# Mutating a minibinder against a Microbacterium DUF4352 protein

## The starting design

The starting design is a 68-residue minibinder that lays its second strand along a patch of loops on the target, a DUF4352 domain-containing protein from Microbacterium. All structures and binding effects described here are computed, and none has been measured.

Target sequence, possibly one domain of the protein: MKTAARGGAAIAALSVLFLAGCSAPADPAPTVTVTVTATPAAAAPSPTASAAAASALPLGEAKAFPDVTVTAHEFRPDSTPEPAPQPQTAGDRWASLDVEVCNTSSEQFTVSGNPWSLVAADNRTYSESSTGYDQFPQPRFAFGDQAVEAGMCRRGWITFVVNGDATINSIRYANTSGNIVRWTP

Starting binder: GRITLVLKDKNGNKLYVLLPNDGEKVYPIPKSILDISKEELEEELGKKVKRAEIKEDEEYYYIRTYKE

This is the structural model for those sequences.
Amino acid sequence: MKTAARGGAAIAALSVLFLAGCSAPADPAPTVTVTVTATPAAAAPSPTASAAAASALPLGEAKAFPDVTVTAHEFRPDSTPEPAPQPQTAGDRWASLDVEVCNTSSEQFTVSGNPWSLVAADNRTYSESSTGYDQFPQPRFAFGDQAVEAGMCRRGWITFVVNGDATINSIRYANTSGNIVRWTP
Amino acid sequence: GRITLVLKDKNGNKLYVLLPNDGEKVYPIPKSILDISKEELEEELGKKVKRAEIKEDEEYYYIRTYKE
């Protein structure tokens, strides 16, 4: 797996495939799940959402796939401890995401932070920090690999290093089976 | 897979480092954030993997780890 975050200092090793950060204007994501409010019919409001926004869920809403159900529960756009345990790259910050993965298959499988990413308004993407501290939100989701028995769930925090000027407007889960879902933070 | 290395930063905090162990990539760690010697780093790596390579320059340790 290669989607390691840049980030936590010198630690993003296999992620020498660093996400290319480029400066782009912040874009306030609509939290609009296009909602079927009084008129779900094709009445008038044109389809508001791009494909991504149309598929995005509100935080706390689970998405079920054939063998796994995933939920992004809470997002902290700045989870930097106080005092910070150490500076990393000047201008970066930590952000944290409370996630839950339930194994709905008949076999044990492994979970990790790898399928989870944050997307900024300027399309920069961020993977789980390669560094961790006990001062980050707890409990940790996995930080590495964690086995989940059939019928069981794992829940906890994933922490990311993001550029300090990034506005995160999408939370993305994408696994190697091609299951993709997004939430609006 | 991946392994978790436990180091100490300059402020005495535990620093957890997530390293791939498949031999594909070199992982740089800045010396400036660590409070350990190369020898201590070697010792900590040896607890987690059977095979690792460490190179260094004035500013970084460069780590490559293998599953076997």
């Amino acid at each position: 797996m290669k989607t390691a975050a840049r980030g936590g200092a010198a630690i993003a090793a296999l992620s020498v495939l660093f996400l290319a950060g480029c400066s782009a204007p912040a874009d306030p994501a609509p939290t609009v799940t296009v909602t079927v409010t009084a008129t779900p019919a094709a009445a008038a409001p044109s389809p508001t959402a791009s494909a991504a926004a149309a598929s995005a869920l509100p935080l706390g809403e689970a998405k079920a796939f054939p063998d796994v159900t995933v939920t992004a529960h809470e997002f902290r756009p700045d989870s930097t401890p106080e005092p910070a345990p150490q500076p990393q790259t000047a201008g970066d910050r930590w952000a944290s995401l409370d996630v839950e993965v339930c194994n709905t298959s008949s076999e044990q499988f492994t979970v990790s932070g790898n399928p989870w990413s944050l997307v900024a308004a300027d399309n920069r993407t961020y993977s789980e920090s390669s560094t961790g501290y006990d001062q980050f939100p707890q409990p940790r989701f996995a930080f590495g690999d964690q086995a989940v028995e059939a019928g069981m769930c794992r829940r906890g925090w994933i922490t990311f290093v993001v550029n300090g000027d990034a506005t995160i407007n999408s939370i993305r889960y994408a696994n190697t089976s091609g299951n993709i879902v997004r939430w609006t933070p | 897979g991946r392994i978790t290395l436990v180091l100490k930063d300059k402020n005495g905090n535990k620093l957890y480092v997530l390293l791939p162990n498949d031999g594909e990539k070199v992982y740089p760690i800045p010396k400036s954030i660590l409070d350990i010697s190369k020898e201590e780093l070697e010792e900590e790596l040896g607890k987690k993997v059977k095979r690792a390579e460490i190179k260094e320059d004035e500013e970084y340790y460069y780590i490559r780890t293998y599953k076997e």

Binder Tyr16 and Leu18 form backbone-to-backbone hydrogen bonds with target Gly132 and Ser130, respectively, and both side chains rest against target Phe143. Tyr16 also hydrogen-bonds to target Asp134. On one flank, binder Asp9, Asn13 and Leu15 gather around target Tyr133. On the other, binder Arg2 hydrogen-bonds to target Asn114 and forms a salt bridge with Asp145.

Each variant adds binder mutations to the reference, meaning the best design so far, and is compared with it.

## Y27W

What happens when tryptophan replaces Tyr27 in the binder's third strand?

Result: Y27W is predicted to bind about as well as the starting design, which remains the reference. Tyr27 only grazes target Ser130, and Trp27 finds no lasting partner as the pose shifts. The larger ring apparently has little to offer at this edge of the interface.

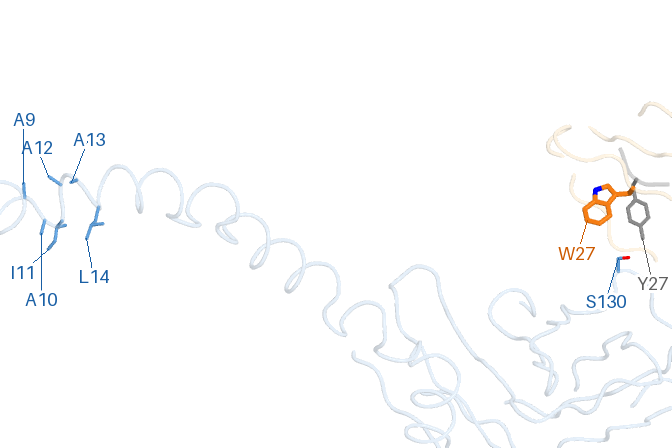
Y27W, with the old side chain in gray, the new one in orange, and target Ser130 and the stretch from Ala9 to Leu14 in blue. These views use one predicted model apiece and draw its polar contacts as dashes; only those that persist from model to model count as bonds in the text.

## Y16I/L18I

How does the binder respond to isoleucine at positions 16 and 18 of its second strand?

Result: The modelled interaction gets weaker with Y16I/L18I, and the pair is dropped. The variant cannot be placed reliably on the target, so its contacts are unknown. Isoleucine lacks the ring with which Tyr16 meets target Tyr133 and Phe143, and the hydroxyl that can bond to Asp134. It also branches earlier than leucine, which could alter how position 18 fits against target Phe143 and Gly144. Either mutation, or both, could be responsible.

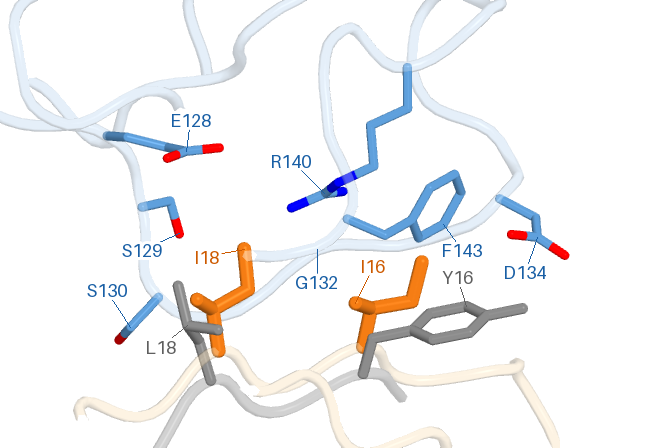
Y16I/L18I, shown with target residues including Ser130, Gly132, Asp134 and Phe143.

## P28K

What does lysine do in place of Pro28 in the third strand?

Result: P28K comes out ahead in the prediction and becomes the reference. Neither residue holds a steady contact with the target. The pose shifts and binder Asp9 loses its hydrogen bond to target Tyr133, so the contacts do not explain the gain. One possibility is that the strand forms more readily without proline, which restricts the backbone and has no amide hydrogen to donate.

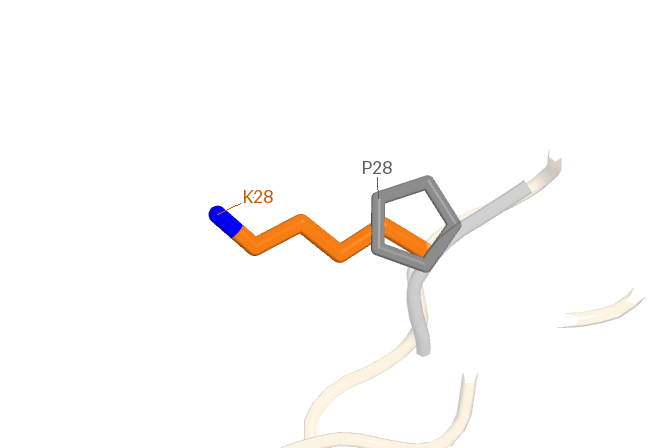
P28K, with the old binder laid onto the new pose and no target residue near enough to draw.

## I29Y/P30K

What follows from placing tyrosine at 29 and lysine at 30, further along the same strand?

Result: I29Y/P30K is computed to be unfavorable and is not kept. Ile29 has no persistent target contact, whereas Tyr29 lies against target Ser130 and Thr131. Lys30 replaces proline's packing on target Gln88 with hydrogen bonds involving the backbone of each residue. In the shifted pose, binder Arg2 and Lys14 also gain salt bridges to target Glu128 and Asp134, respectively. The added contacts do not account for the setback, and this variant cannot separate the two mutations.

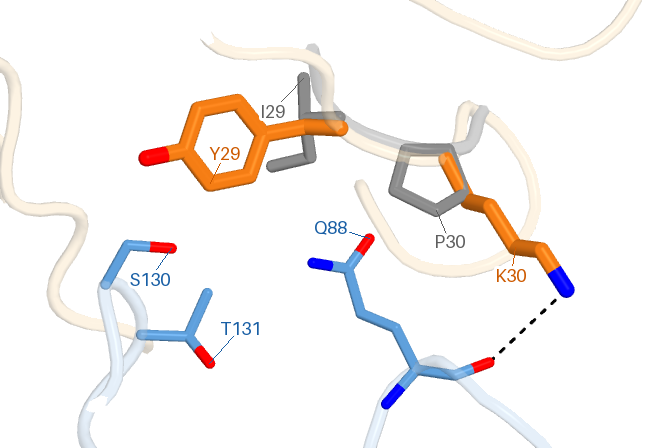
I29Y/P30K beside target Gln88, Ser130 and Thr131.

## K25R

How does exchanging Lys25 for arginine in a binder loop affect the design?

Result: With K25R the design is predicted to bind better, so the reference now carries K25R/P28K. The positive charge is preserved, and neither side chain engages the target consistently. Elsewhere, binder Asp9 regains its hydrogen bond to target Tyr133, while binder Arg2 loses its salt bridge to target Asp145. That trade offers no clear explanation, and the benefit is probably indirect.

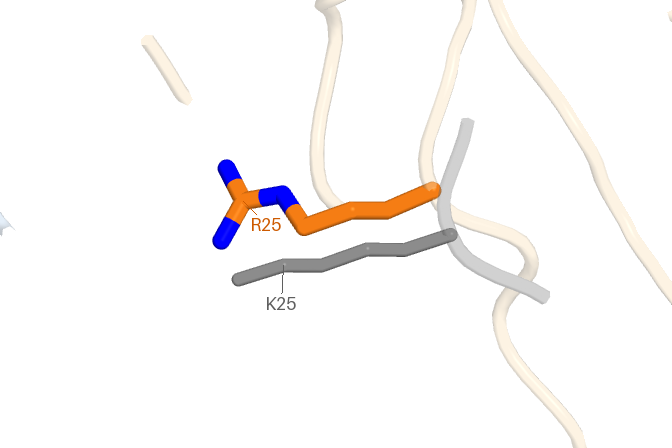
K25R, with no target residue close enough to be shown.

## R2K/L15E

What is the effect of lysine at position 2 in the first strand, together with glutamate at 15 in the second?

Result: R2K/L15E falls far behind in the prediction and is discarded. It yields no dependable pose. In the reference, Arg2 only brushes the target around Asn114 and Asp145, while Leu15 sits against target Thr131 and Tyr133. Lysine keeps arginine's charge, but glutamate puts a charge where a hydrophobic side chain covers an aromatic ring. Chemistry makes L15E the likelier cause, although neither mutation is tested alone.

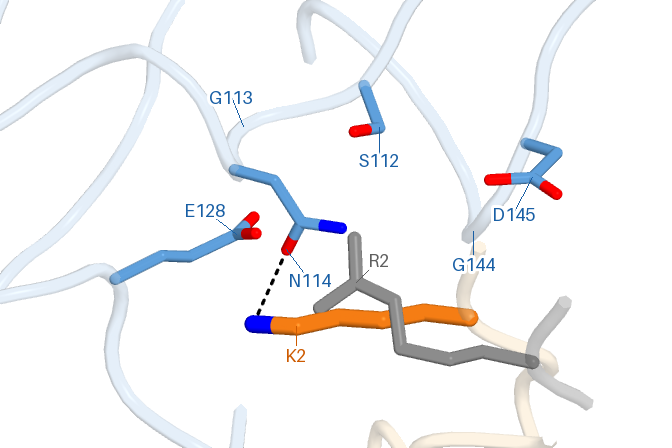
R2K near target residues including Asn114, Glu128 and Asp145.

## I29Y

What does tyrosine at position 29 do on its own?

Result: I29Y is predicted to bind much worse, and the reference stands. Tyr29 reaches target Thr131, where isoleucine has no regular contact, and the pose moves. Isoleucine's branched, nonpolar side chain suits a strand, so it may be supporting the binder's own structure in a way tyrosine cannot. This also suggests that I29Y hurts the earlier I29Y/P30K pair.

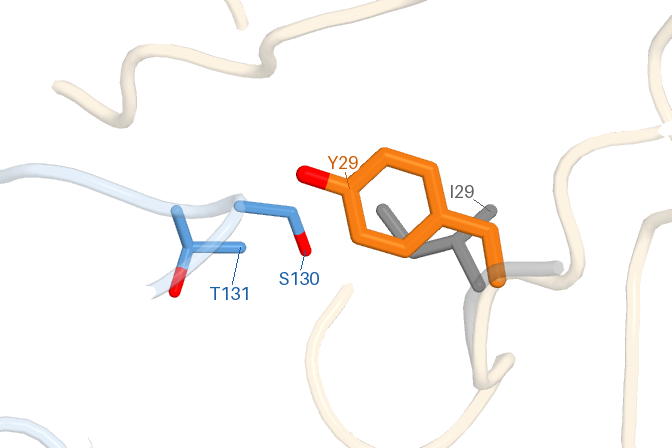
I29Y by target Ser130 and Thr131, with the old binder superimposed on the new pose.

## V17L

How does leucine fare in place of Val17, between Tyr16 and Leu18?

Result: The modelled interaction weakens with V17L, so valine stays. Both residues make only glancing contact with target Ser130, Thr131 and Phe143, but the pose changes. Side chains alternate between the faces of a strand, so position 17 probably points away from its two neighbors. Valine's compact shape and preference for strands may help hold them in place.

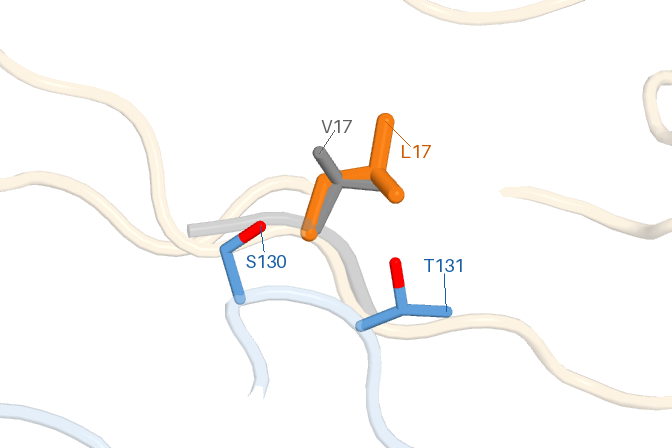
V17L near target Ser130 and Thr131, with the old binder overlaid on the new pose.

## V17G

And what if glycine takes position 17?

Result: V17G is computed to be strongly unfavorable and is set aside. Gly17 retains just a faint contact with target Ser130. As the pose shifts, binder Leu18 leaves target Gly144, and binder Tyr27 moves its hydrogen bond from target Ser130 to Thr131. Glycine removes the side chain and frees the backbone. With both a larger and a smaller residue falling behind, valine seems to provide the right size and stiffness for this strand.

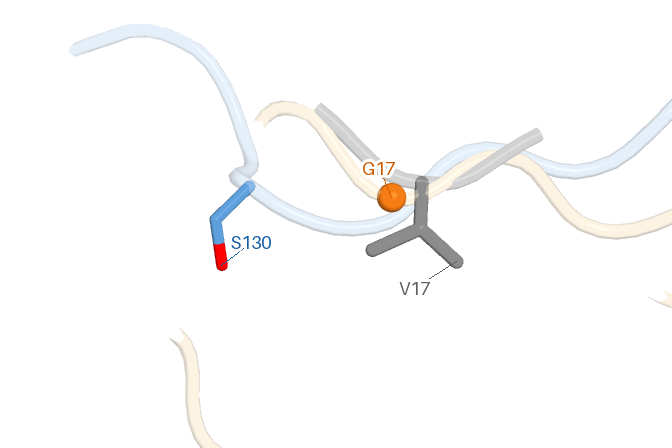
V17G and target Ser130, with the old binder laid onto the new pose.

## L15M/P30K

What comes of pairing methionine at position 15 with lysine at 30?

Result: The modelled interaction gets stronger with L15M/P30K, and both mutations join K25R/P28K in the reference. Met15 keeps leucine's packing against target Thr131 and Tyr133, and its flexible, sulfur-containing side chain is a reasonable partner for an aromatic ring. Lys30 again hydrogen-bonds with target Gln88, through backbone atoms on both sides, where proline only packs against it.

Elsewhere, binder Arg2 recovers its salt bridge to target Asp145, binder Asp9 settles against target Tyr133, and binder Lys10 meets target Gln86. The gain belongs to the pair, since neither mutation is isolated.

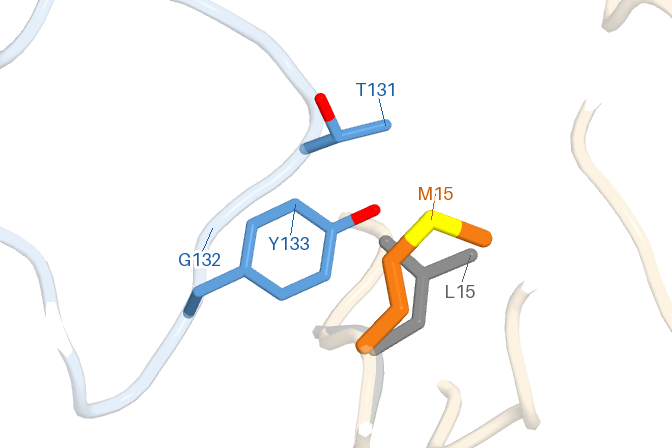
L15M alongside target Thr131, Gly132 and Tyr133.

## I29Y with Met15 and Lys30 present

How does tyrosine at 29 behave in this updated reference?

Result: I29Y comes out far behind in the prediction and is not adopted. Ile29 lightly touches target Gln88, while Tyr29 hydrogen-bonds to target Ser130, including its backbone. The pose shifts, and binder Tyr27 loses its own bond to that serine. Binder Asp9 also loses its hydrogen bond to target Tyr133, and binder Lys10 parts from target Gln86. The new bonds appear to come at the expense of the existing arrangement.

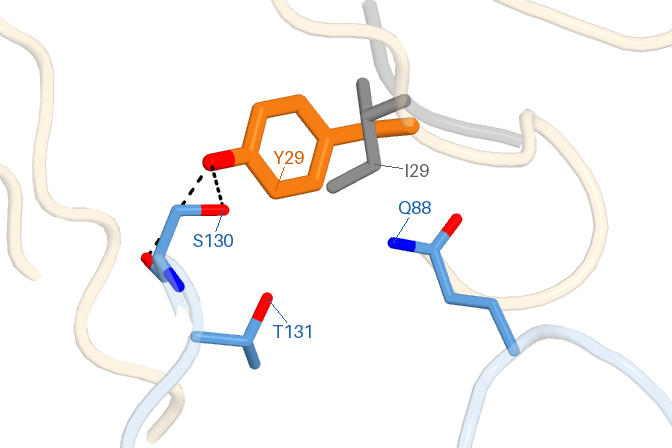
I29Y with target Gln88, Ser130 and Thr131.

## V17L/Y27V

What happens with leucine at 17 and valine at 27 together?

Result: V17L/Y27V is predicted to bind worse, leaving the reference unchanged. Leu17, like valine, merely skims target Ser130 and Thr131. Val27 still packs against Ser130 but cannot supply tyrosine's side-chain hydrogen bond. In the altered pose, binder Arg2 switches its salt bridge from target Asp145 to Glu128, and binder Gly1 bonds to Asp145 through its backbone. Binder Leu18 comes away from target Phe143, as does binder Lys10 from target Gln86. Because V17L is unfavorable alone in an earlier reference, the cost of Y27V remains uncertain.

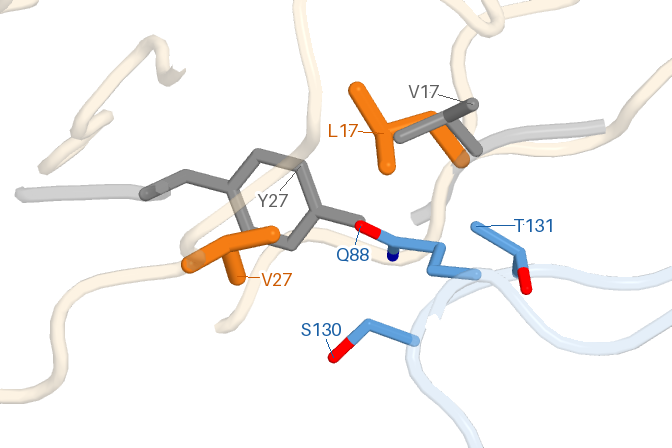
V17L/Y27V near target Gln88, Ser130 and Thr131.

## I29F

How does phenylalanine, an aromatic residue with no hydroxyl, perform at position 29?

Result: The modelled interaction becomes much weaker with I29F, and isoleucine is retained. Phe29 has the same marginal contact with target Gln88 as Ile29. However, the adjacent binder Lys30 loses its hydrogen bonds to Gln88, and binder Lys10 no longer rests on target Gln86. Tyrosine's hydroxyl is therefore unlikely to be the whole problem, as a plain ring also seems to disturb this region.

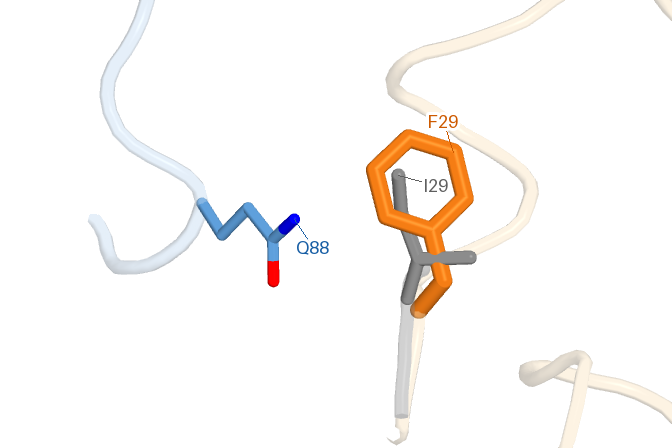
I29F next to target Gln88, with the old binder superimposed on the new pose.

## I29N

What about the small, polar asparagine at position 29?

Result: I29N is predicted to bind far worse and is not carried forward. Asn29 turns isoleucine's light touch on target Gln88 into a hydrogen bond, but binder Lys10 loses target Gln86 and binder Tyr27 loses its bond to target Ser130. Excess bulk cannot explain this case. Tyrosine, phenylalanine and asparagine all lack isoleucine's branched aliphatic shape, which may be what keeps the surrounding residues positioned.

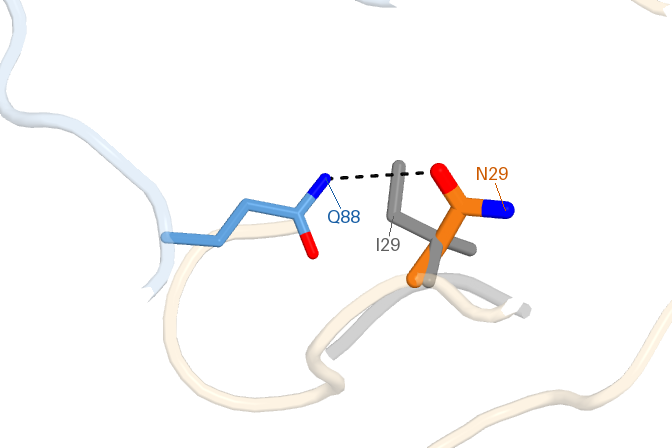
I29N beside target Gln88.

## I29Y/G46K

What does tyrosine at 29 do when lysine also replaces Gly46 in the binder's first helix?

Result: I29Y/G46K is computed to be highly unfavorable, so the reference holds. Tyr29 adds only fleeting contacts with target Ser130 and Thr131 to the one with Gln88, and position 46 has no stable target contact before or after. The pose shifts, binder Arg2 trades target Asp145 for Glu128, and binder Asn13 bonds to target Gln135. Once more, the contact of binder Lys10 with target Gln86 and the bond from binder Tyr27 to target Ser130 disappear. The outcome resembles I29Y alone, leaving the effect of G46K unresolved.

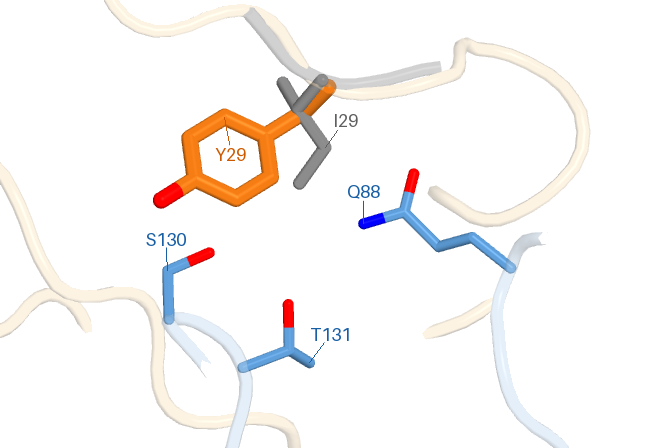
I29Y among target Gln88, Ser130 and Thr131, with the old binder overlaid on the new pose.

## The final design

The best design overall carries L15M/K25R/P28K/P30K. It is predicted to bind much better than the starting design, and its interface is modelled with confidence.

Final binder: GRITLVLKDKNGNKMYVLLPNDGERVYKIKKSILDISKEELEEELGKKVKRAEIKEDEEYYYIRTYKE

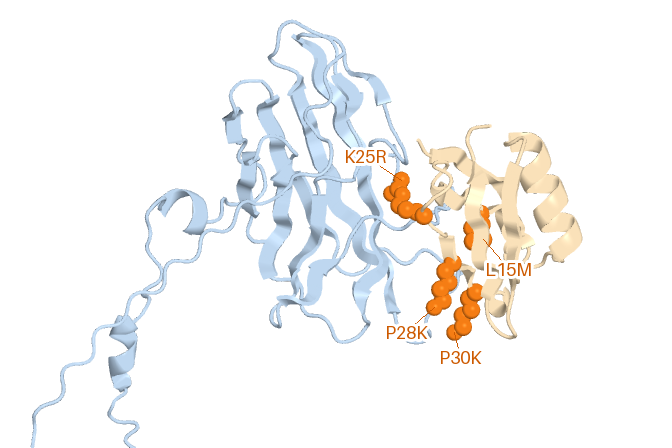
The whole final complex, with the target in pale blue, the binder in pale orange, and side chains that differ from the start as orange spheres.

## What does this target want from a binder?

The predictions favor a binder strand that pairs with the target backbone at Ser130 and Gly132. Binder position 16 suits an aromatic side chain with a hydrogen-bonding tip, as Tyr16 contacts target Tyr133, Arg140 and Phe143 and bonds to Asp134. Hydrophobic residues accompany it, with binder Leu18 against target Phe143 and Gly144, and binder Met15 against target Thr131 and Tyr133. These preferences rest on contacts and paired mutations.

Around that center, the favored model is mostly polar. Binder Arg2 and Lys14 offer positive charges to target Asp145 and Asp134, respectively. Binder Asp9 bonds to target Tyr133, binder Lys30 to target Gln88, and binder Tyr27 to target Ser130, although tryptophan at 27 is neutral in the starting design.

Residues with little or no target contact matter too. The predictions favor arginine at binder position 25, lysine over proline at 28, and the branched, nonpolar Val17 and Ile29. They argue against leucine or glycine at 17, aromatic residues or asparagine at 29, and the Y16I/L18I and R2K/L15E pairs. Adding a target contact is not enough to improve predicted binding, especially when existing contacts give way to it.